Antibody Fv variants against a PilZ domain-containing protein

The target is a PilZ domain-containing protein from a Planctomycetota bacterium: MGADKRRYRRLDTDLEARVKSLAEPGSEPMDVRITNLGPEGAFLRAEELLPVQTQIALDFRIDSYPKEINVIAKVLWLKKTENQRGMGCQFVHIPLFEKNIIIDYILRRYAEHQARMGS

The starting Fv, with VH and VL each numbered sequentially: VH: EVQLQQSGAELVKPGASVKLSCTASGFTLTDGLLHWVKQRPEQGLEWIGRIRPKTGNTKYDPKFQGKATITADTSSNSAYLQLSSLTSEDTAVYYCSRSERQSDREYWGQGTLVTVSA VL: DIQMTQSPSSLSASLGGKVTITCKASQDVGKYVAWYQHKPGKGPRLLIHYSYILLPGIPSRFSGSGSGRDYSFSISNLEPEDIATYYCLQDANGRTFGGGTKLEIK

Folding the sequences together gives this model.
């Protein structure tokens, strides 16, 4: 694996989220966990996996921001390992305001990590 | 062509039971969810519940627990709604509905009128 | 559990006009709101899901918006075929229809 620029813009997380398939209007939303988050995508830990290329509504909250963040994403790849089941997704429609909220969250978490490591 | 075909109108007496059917044609009733909806003439639409035909898993609106039983038979490509202990409040049109996988479409049956009369 | 309060219960409007129908959820439903059209003698027709996404074949004169607990639905350039009863639906947890809005056109 070459240099992965995502490591500079991605954050390991444990966020509650909901996912609904937009390819199936009668489907129910399902609860998932965001375990990795960036401004362009996320990894979703879930027992039930949606097919690759499925468009999804992804809804979650981050601390300190009072409103739910709503993004449209596409499932790009699946991880089927029993203890690591999940879906890698790319955001395809995210309003700039909500994208900036995610970026600010990531930068704040990096700043908190740096402060902890400084003396 | 994708269709949901429902059984014909029913005239039944109070206290009886009735079983309505919804048969899919043009697709197999395996993936996704099939919903049942009640519509009384003056009361609007009410969701009764749904089934996942692949697993038989069901979910009901609390108002219909004990009143409605939803089942599916994938070999006949059909779903069923059984209504028990019928009263005049059960007089309504009953619809089944379903999304076609990967087409962004939702399909509804034509409705089945149930009339509960002494 | 989740209730949907739809208003108004009836509307009368002119051809070519615009109408707006609202629904308020008893709790946050996270944009999991759909809008249905229902004409007598036919099954309901899904117009919009996830608050604002039109189904294929639905004219752009239909629109929806909202988030949290507050949702709205509009029809512009009203046509005679729009005479119907319209319902909101939450599908965040189970399903709950609003009380409906009967639309008449003068």
């Amino acid at each position: 694996m070459g240099a992965d620029k995502r490591r500079y813009r991605r954050l390991d997380t444990d966020l509650e989220a909901r996912v609904k398939s937009l390819a199936e209007p009668g489907s129910e939303p399902m609860d998932v966990r965001i375990t990795n988050l960036g401004p362009e995508g996320a990894f979703l830990r879930a027992e039930e996996l949606l097919p690759v290329q499925t468009q999804i509504a992804l809804d979650f909250r981050i601390d300190s921001y009072p409103k739910e963040i709503n993004v449209i994403a596409k499932v790009l790849w699946l991880k089927k390992t029993e203890n690591q089941r999940g879906m890698g997704c790319q955001f395809v429609h995210i309003p700039l305001f909500e994208k900036n909220i995610i970026i600010d969250y990531i930068l704040r978490r990096y700043a908190e990590h740096q402060a902890r490591m400084g003396s | 062509e994708v269709q949901l075909q429902q059984s014909g109108a029913e005239l039944v007496k109070p206290g009886a039971s009735v079983k309505l059917s919804c048969t899919a044609s043009g697709f197999t009733l395996t993936d996704g969810l099939l919903h049942w909806v009640k519509q009384r003439p003056e009361q609007g639409l009410e969701w009764i519940g749904r089934i996942r035909p692949k697993t038989g898993n069901t979910k009901y609106d609390p108002k219909f627990q004990g009143k409605a039983t939803i089942t599916a038979d994938t070999s006949s490509n059909s779903a069923y709604l059984q209504l028990s202990s019928l009263t005049s409040e059960d007089t309504a049109v009953y619809y089944c509905s379903r999304s076609e996988r990967q087409s962004d479409r939702e399909y509804w049956g034509q409705g089945t009128l149930v009339t509960v009369s002494a | 559990d989740i209730q949907m309060t739809q208003s108004p219960s009836s509307l009368s409007a002119s051809l070519g006009g615009k109408v707006t129908i609202t629904c308020k959820a008893s709790q946050d439903v996270g944009k999991y709101v759909a809008w249905y059209q229902h004409k007598p003698g036919k099954g309901p027709r899904l117009l919009i899901h996830y608050s604002y996404i039109l189904l294929p074949g639905i004219p752009s004169r239909f629109s929806g918006s909202g988030s949290g607990r507050d949702y709205s639905f509009s029809i512009s350039n009203l046509e005679p075929e729009d005479i119907a009863t319209y319902y909101c639906l939450q599908d965040a947890n189970g399903r709950t229809f609003g009380g409906g809005t009967k639309l008449e056109i003068k």

All structures and binding effects described here, however plausible, are computed predictions rather than measurements.

The first variant is VH R50H/VL Y32F. In the starting design, VH R50 forms a salt bridge with target E28, while VL Y32 rests on target R18, K20 and P29 and hydrogen-bonds to D59. Predicted affinity decreases, so the starting design remains the current lead. The histidine only grazes E28, which pairs with VH K59 instead, and the phenylalanine keeps the packing without the hydrogen bond. Either lost polar contact could be responsible.

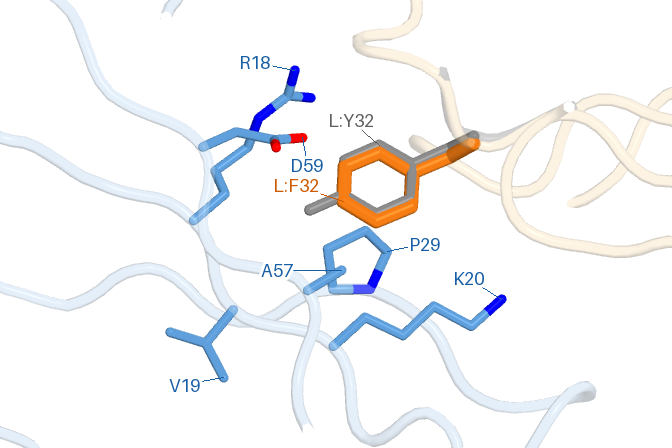
VL Y32F near target R18, K20, P29 and D59, with the old side chain gray, the new one orange and target residues blue. Each close-up shows one of several predicted models, with close polar atoms joined by dashes; some don't hold up in repeat predictions, and the text doesn't count them.

VL K31N replaces a CDR-L1 lysine that lies against target N70. Predicted affinity is essentially unchanged, and the swap is not kept. The asparagine hardly reaches N70, while elsewhere VH R52 gains a salt bridge with target E48. The lysine's contact seems to contribute little.

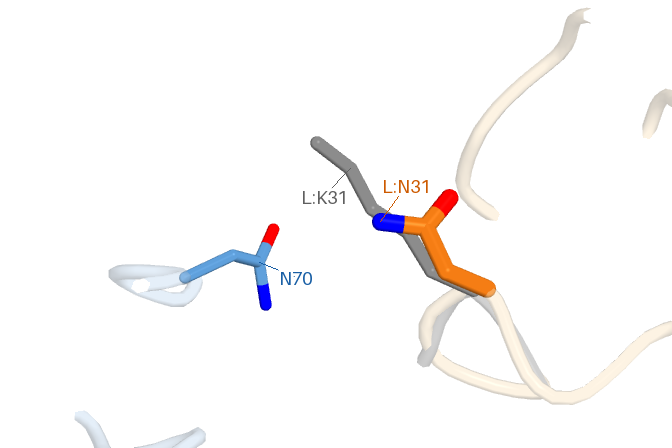
VL K31N beside target N70.

In VH L33N/VL G30N/VL K31I, the original leucine contacts target E28, the glycine brushes target D59, E68 and N70, and the lysine leans on N70. The modelled interface deteriorates sharply, and the current lead stands. No reliable binding pose emerges. Lost leucine packing or crowding where the glycine sat may be the cause, but the swaps cannot be separated.

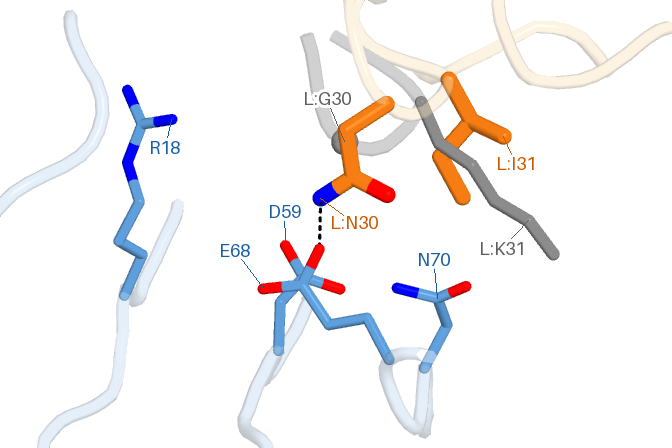
VL G30N/K31I near target R18, D59, E68 and N70.

VH S99M/VL H49M changes a CDR-H3 serine that hydrogen-bonds to the backbone of target G26 and a framework histidine that touches target L22 and P25. Predicted affinity holds steady, and neither swap is adopted. The Fv shifts, placing VH M99 against target A23 and P25 and VL M49 against L22. New nonpolar contact may offset the lost hydrogen bond.

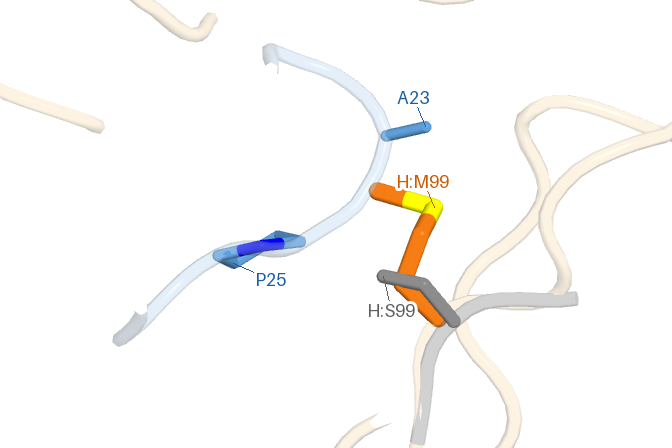
VH S99M near target A23 and P25, with the old binder laid onto the new pose.

VL V29S/G30D/Y32P alters CDR-L1, where the valine has no stable target contact, the glycine skims target D59, E68 and N70, and the tyrosine covers target R18, K20 and P29 and bonds to D59. A large decrease in predicted affinity follows, and the variant is dropped. The Fv cannot be placed with confidence. Plausibly, proline removes the aromatic surface and distorts the loop, while aspartate brings negative charge close to two acidic target residues.

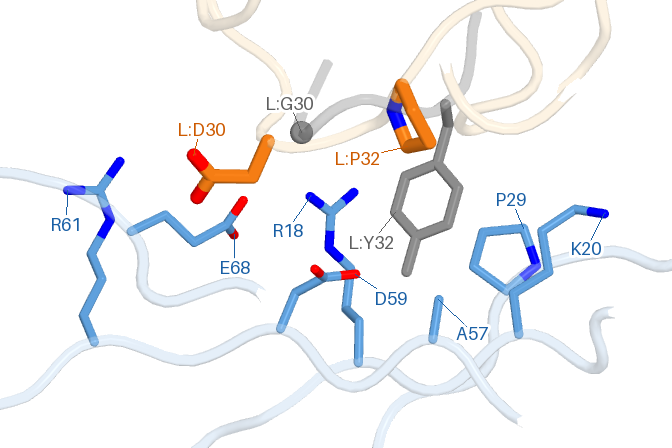
VL G30D/Y32P laid onto the earlier pose, near target R18, K20, P29, D59 and E68.

VL Y50E replaces a CDR-L2 tyrosine that sits on target L22, A57 and I72 and hydrogen-bonds to D59. Predicted affinity decreases steeply, so the tyrosine stays. There is no dependable pose to inspect, but a carboxylate is probably a poor match for a hydrophobic patch bordered by an aspartate. Tyrosine suits both features, with a ring for the patch and a hydroxyl for the acid.

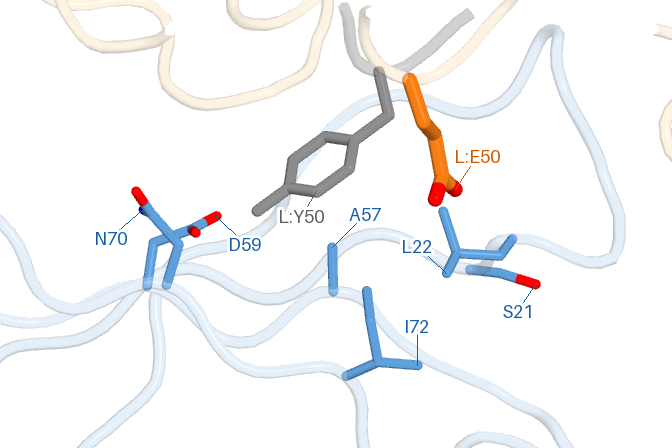
VL Y50E laid onto the earlier pose, near target L22, A57, D59 and I72.

VH G32N/VL Y52F involves two peripheral residues, the glycine just reaching target E24 and the tyrosine just reaching target I72. The modelled interface is about as good as before, and the current lead is retained. VL F52 settles against I72, apparently to little effect, and VH N32 remains marginal.

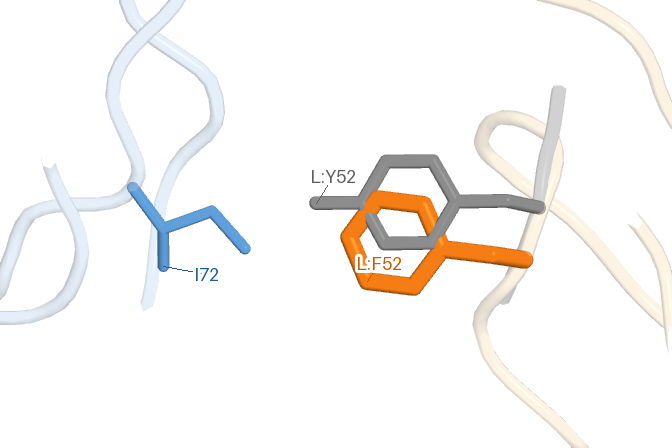
VL Y52F beside target I72.

VH R105L/VL Y32Q/VL Y50N replaces an arginine in faint contact with target P25, along with both tyrosines that lie on the target and bond to its D59. The modelled interface deteriorates severely, and the swaps are discarded. No convincing pose is found. Amides can form hydrogen bonds but likely cannot replace the broad packing of two rings, although the VH swap may also contribute.

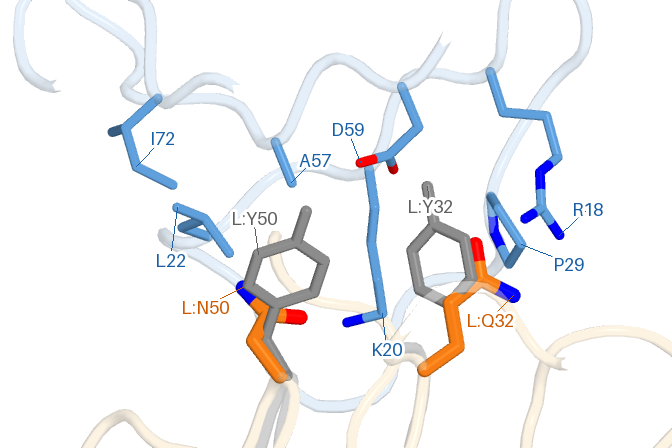
VL Y32Q/Y50N laid onto the earlier pose, near target R18, K20, L22, D59 and I72.

Next comes VL Y32F alone, removing the hydroxyl that bonds to target D59. Predicted affinity stays level, and the current lead keeps its tyrosine. The phenylalanine contacts target R18, K20, P29 and D59, suggesting that the ring matters more than the hydrogen bond. This points to VH R50H as the likelier cause of the first variant's loss.

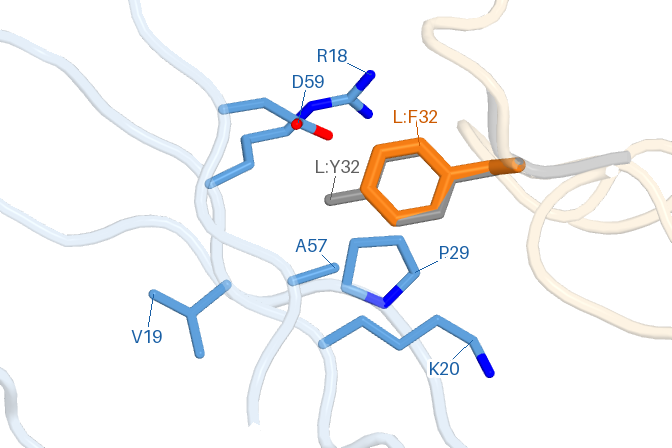
VL Y32F among target R18, K20, P29 and D59.

In VH D104E/VL A92S/VL N93S, the original aspartate lightly touches target L22, A23 and P25, the alanine grazes target R18 and P29, and the asparagine has no lasting contact. Predicted affinity increases, and this variant becomes the current lead. VH E104 now rests on A23 and makes a backbone-to-backbone hydrogen bond with it. VL S92 forms hydrogen bonds with R18, including one involving backbone, while VL S93 stays out of steady contact. The gain may come from either newly engaged site or both.

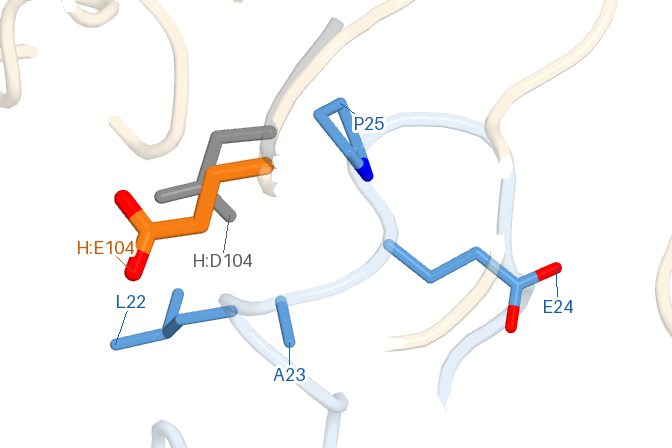
VH D104E alongside target L22, A23, E24 and P25.

VL D91E lengthens a CDR-L3 side chain that already has a salt bridge with target K20. The modelled interface improves, and the swap joins the current lead. Glutamate keeps the bridge and also packs against the lysine, while VH Q102 gains a backbone hydrogen bond with target A23. The extra methylene probably lets the charges meet more comfortably.

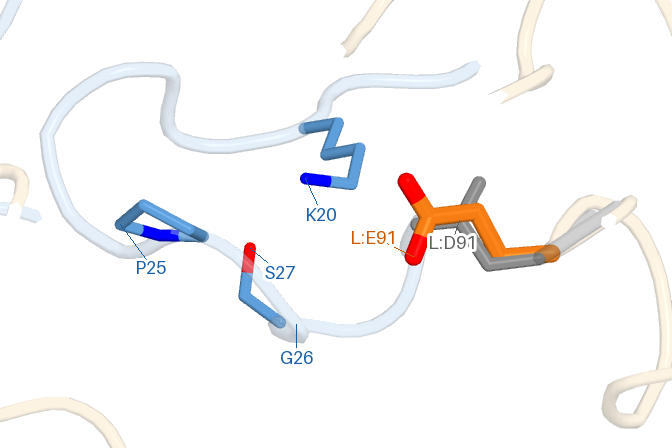
VL D91E near target K20, P25, G26 and S27.

VH E104G removes the side chain from the residue that rests on target A23 and bonds to its backbone. There is no appreciable change in predicted affinity, and the current lead is unaltered. Glycine only brushes target A23 and P25, and VH Q102 loses its hydrogen bonds to target A23 and T54. A close approach of like charges, VL D28 and target E68, also disappears, which may compensate.

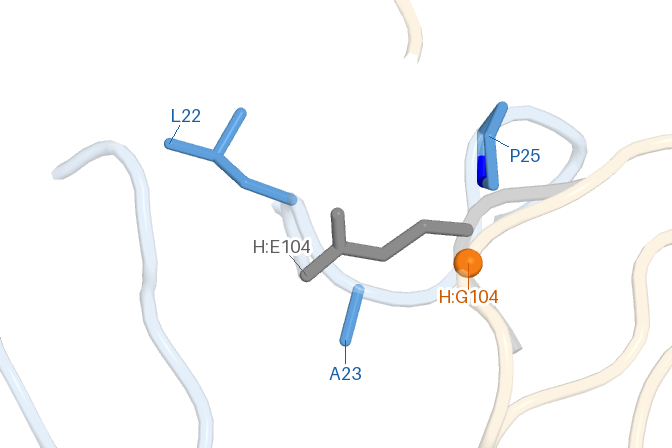
VH E104G near target L22, A23 and P25.

VH P53M/E104G pairs the same swap at the target A23 contact with replacement of a CDR-H2 proline that has no consistent target contact. Predicted affinity increases, and both swaps enter the current lead. VH G104 keeps the backbone bond to A23. VH R52 gains a salt bridge with target E24, VH L33 moves from target E28 to E24 and S27, and VH K59 loses its bridge to E28. Since the glycine alone is neutral, the methionine seems to matter, perhaps by reshaping CDR-H2, as it makes no steady contact itself.

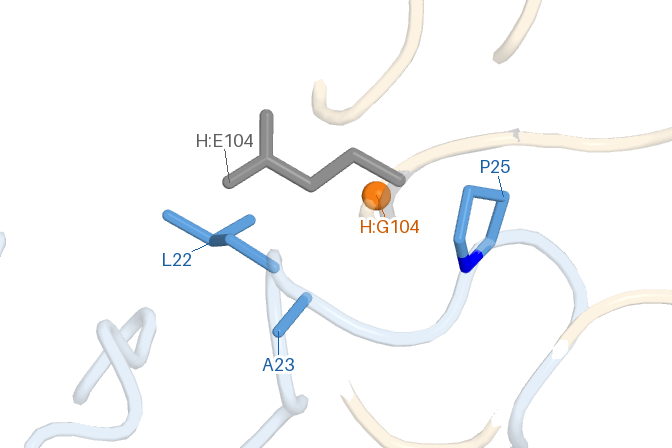
VH E104G in the paired variant, near target L22, A23 and P25.

VH G104K/VL K31T changes the glycine bonded to the backbone of target A23 and the lysine lying on target N70. The modelled interface deteriorates, so neither swap is carried forward. VH K104 keeps the backbone bond and VL T31 hydrogen-bonds to N70, but VL E91 loses its salt bridge with target K20 and VH L33 leaves target E24. These indirect losses may outweigh the local contacts, though which swap causes them is unclear.

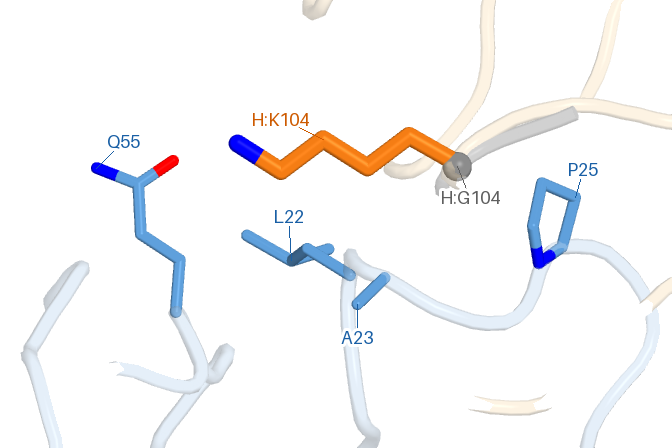
VH G104K near target L22, A23, P25 and Q55.

VH S99F/VL Y32F replaces the serine, now hydrogen-bonded to the backbone of target P25, and the tyrosine that covers target R18, K20 and P29 and bonds to D59. Predicted affinity decreases, leaving the current lead in place. Both hydrogen bonds vanish, VH F99 presses on target E24 and P25, and VH R52 loses its bridge to E24. Given that VL Y32F alone is neutral in the starting design, VH F99 is the likelier cause. A rigid ring may fit less easily here than the flexible methionine tolerated earlier.

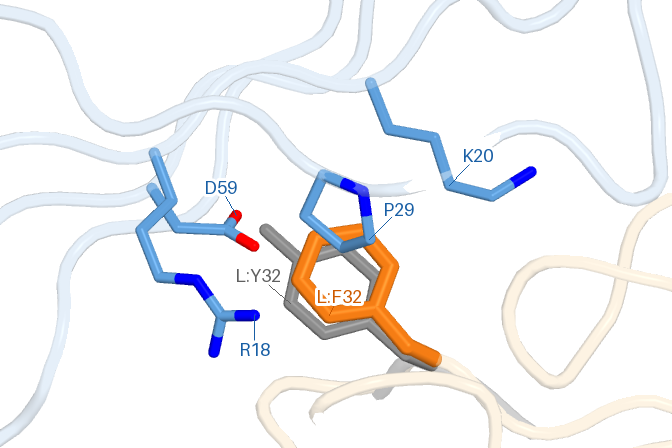
VL Y32F against target R18, K20, P29 and D59.

The best design overall carries VH P53M/E104G and VL D91E/A92S/N93S, and its predicted affinity is far higher than that of the start: VH: EVQLQQSGAELVKPGASVKLSCTASGFTLTDGLLHWVKQRPEQGLEWIGRIRMKTGNTKYDPKFQGKATITADTSSNSAYLQLSSLTSEDTAVYYCSRSERQSGREYWGQGTLVTVSA VL: DIQMTQSPSSLSASLGGKVTITCKASQDVGKYVAWYQHKPGKGPRLLIHYSYILLPGIPSRFSGSGSGRDYSFSISNLEPEDIATYYCLQESSGRTFGGGTKLEIK

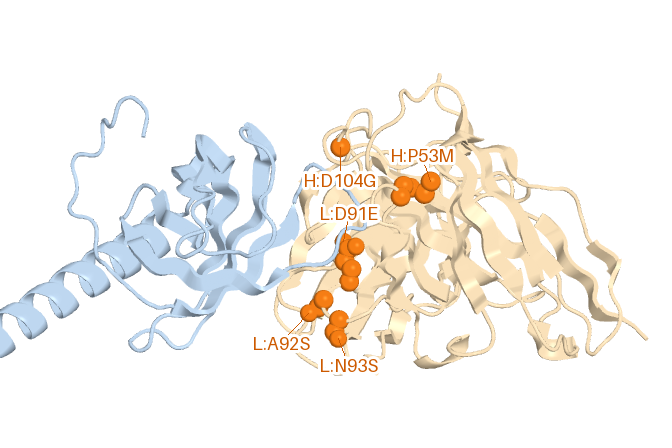
The whole final complex, with the target pale blue, the binder pale orange and side chains that differ from the start as orange spheres.

Against this target, the predictions favor aromatic rings at VL 32 and VL 50. Tyrosine or phenylalanine serves over target R18, K20 and P29, and tyrosine suits the patch formed by target L22, A57 and I72 next to D59. They also favor glutamate at VL 91 to reach target K20 and, less certainly, serine at VL 92 for target R18. Arginines at VH 50 and VH 52 complement target E28 and E24, while small residues at VH 99 and VH 104 hydrogen-bond to that loop's backbone, with glycine at VH 104 favored together with methionine at VH 53. The clearest thing to avoid is an acid at VL 50. Combined swaps also argue against removing the VL rings, replacing VL G30 or VH R50, and placing phenylalanine at VH 99 or lysine at VH 104.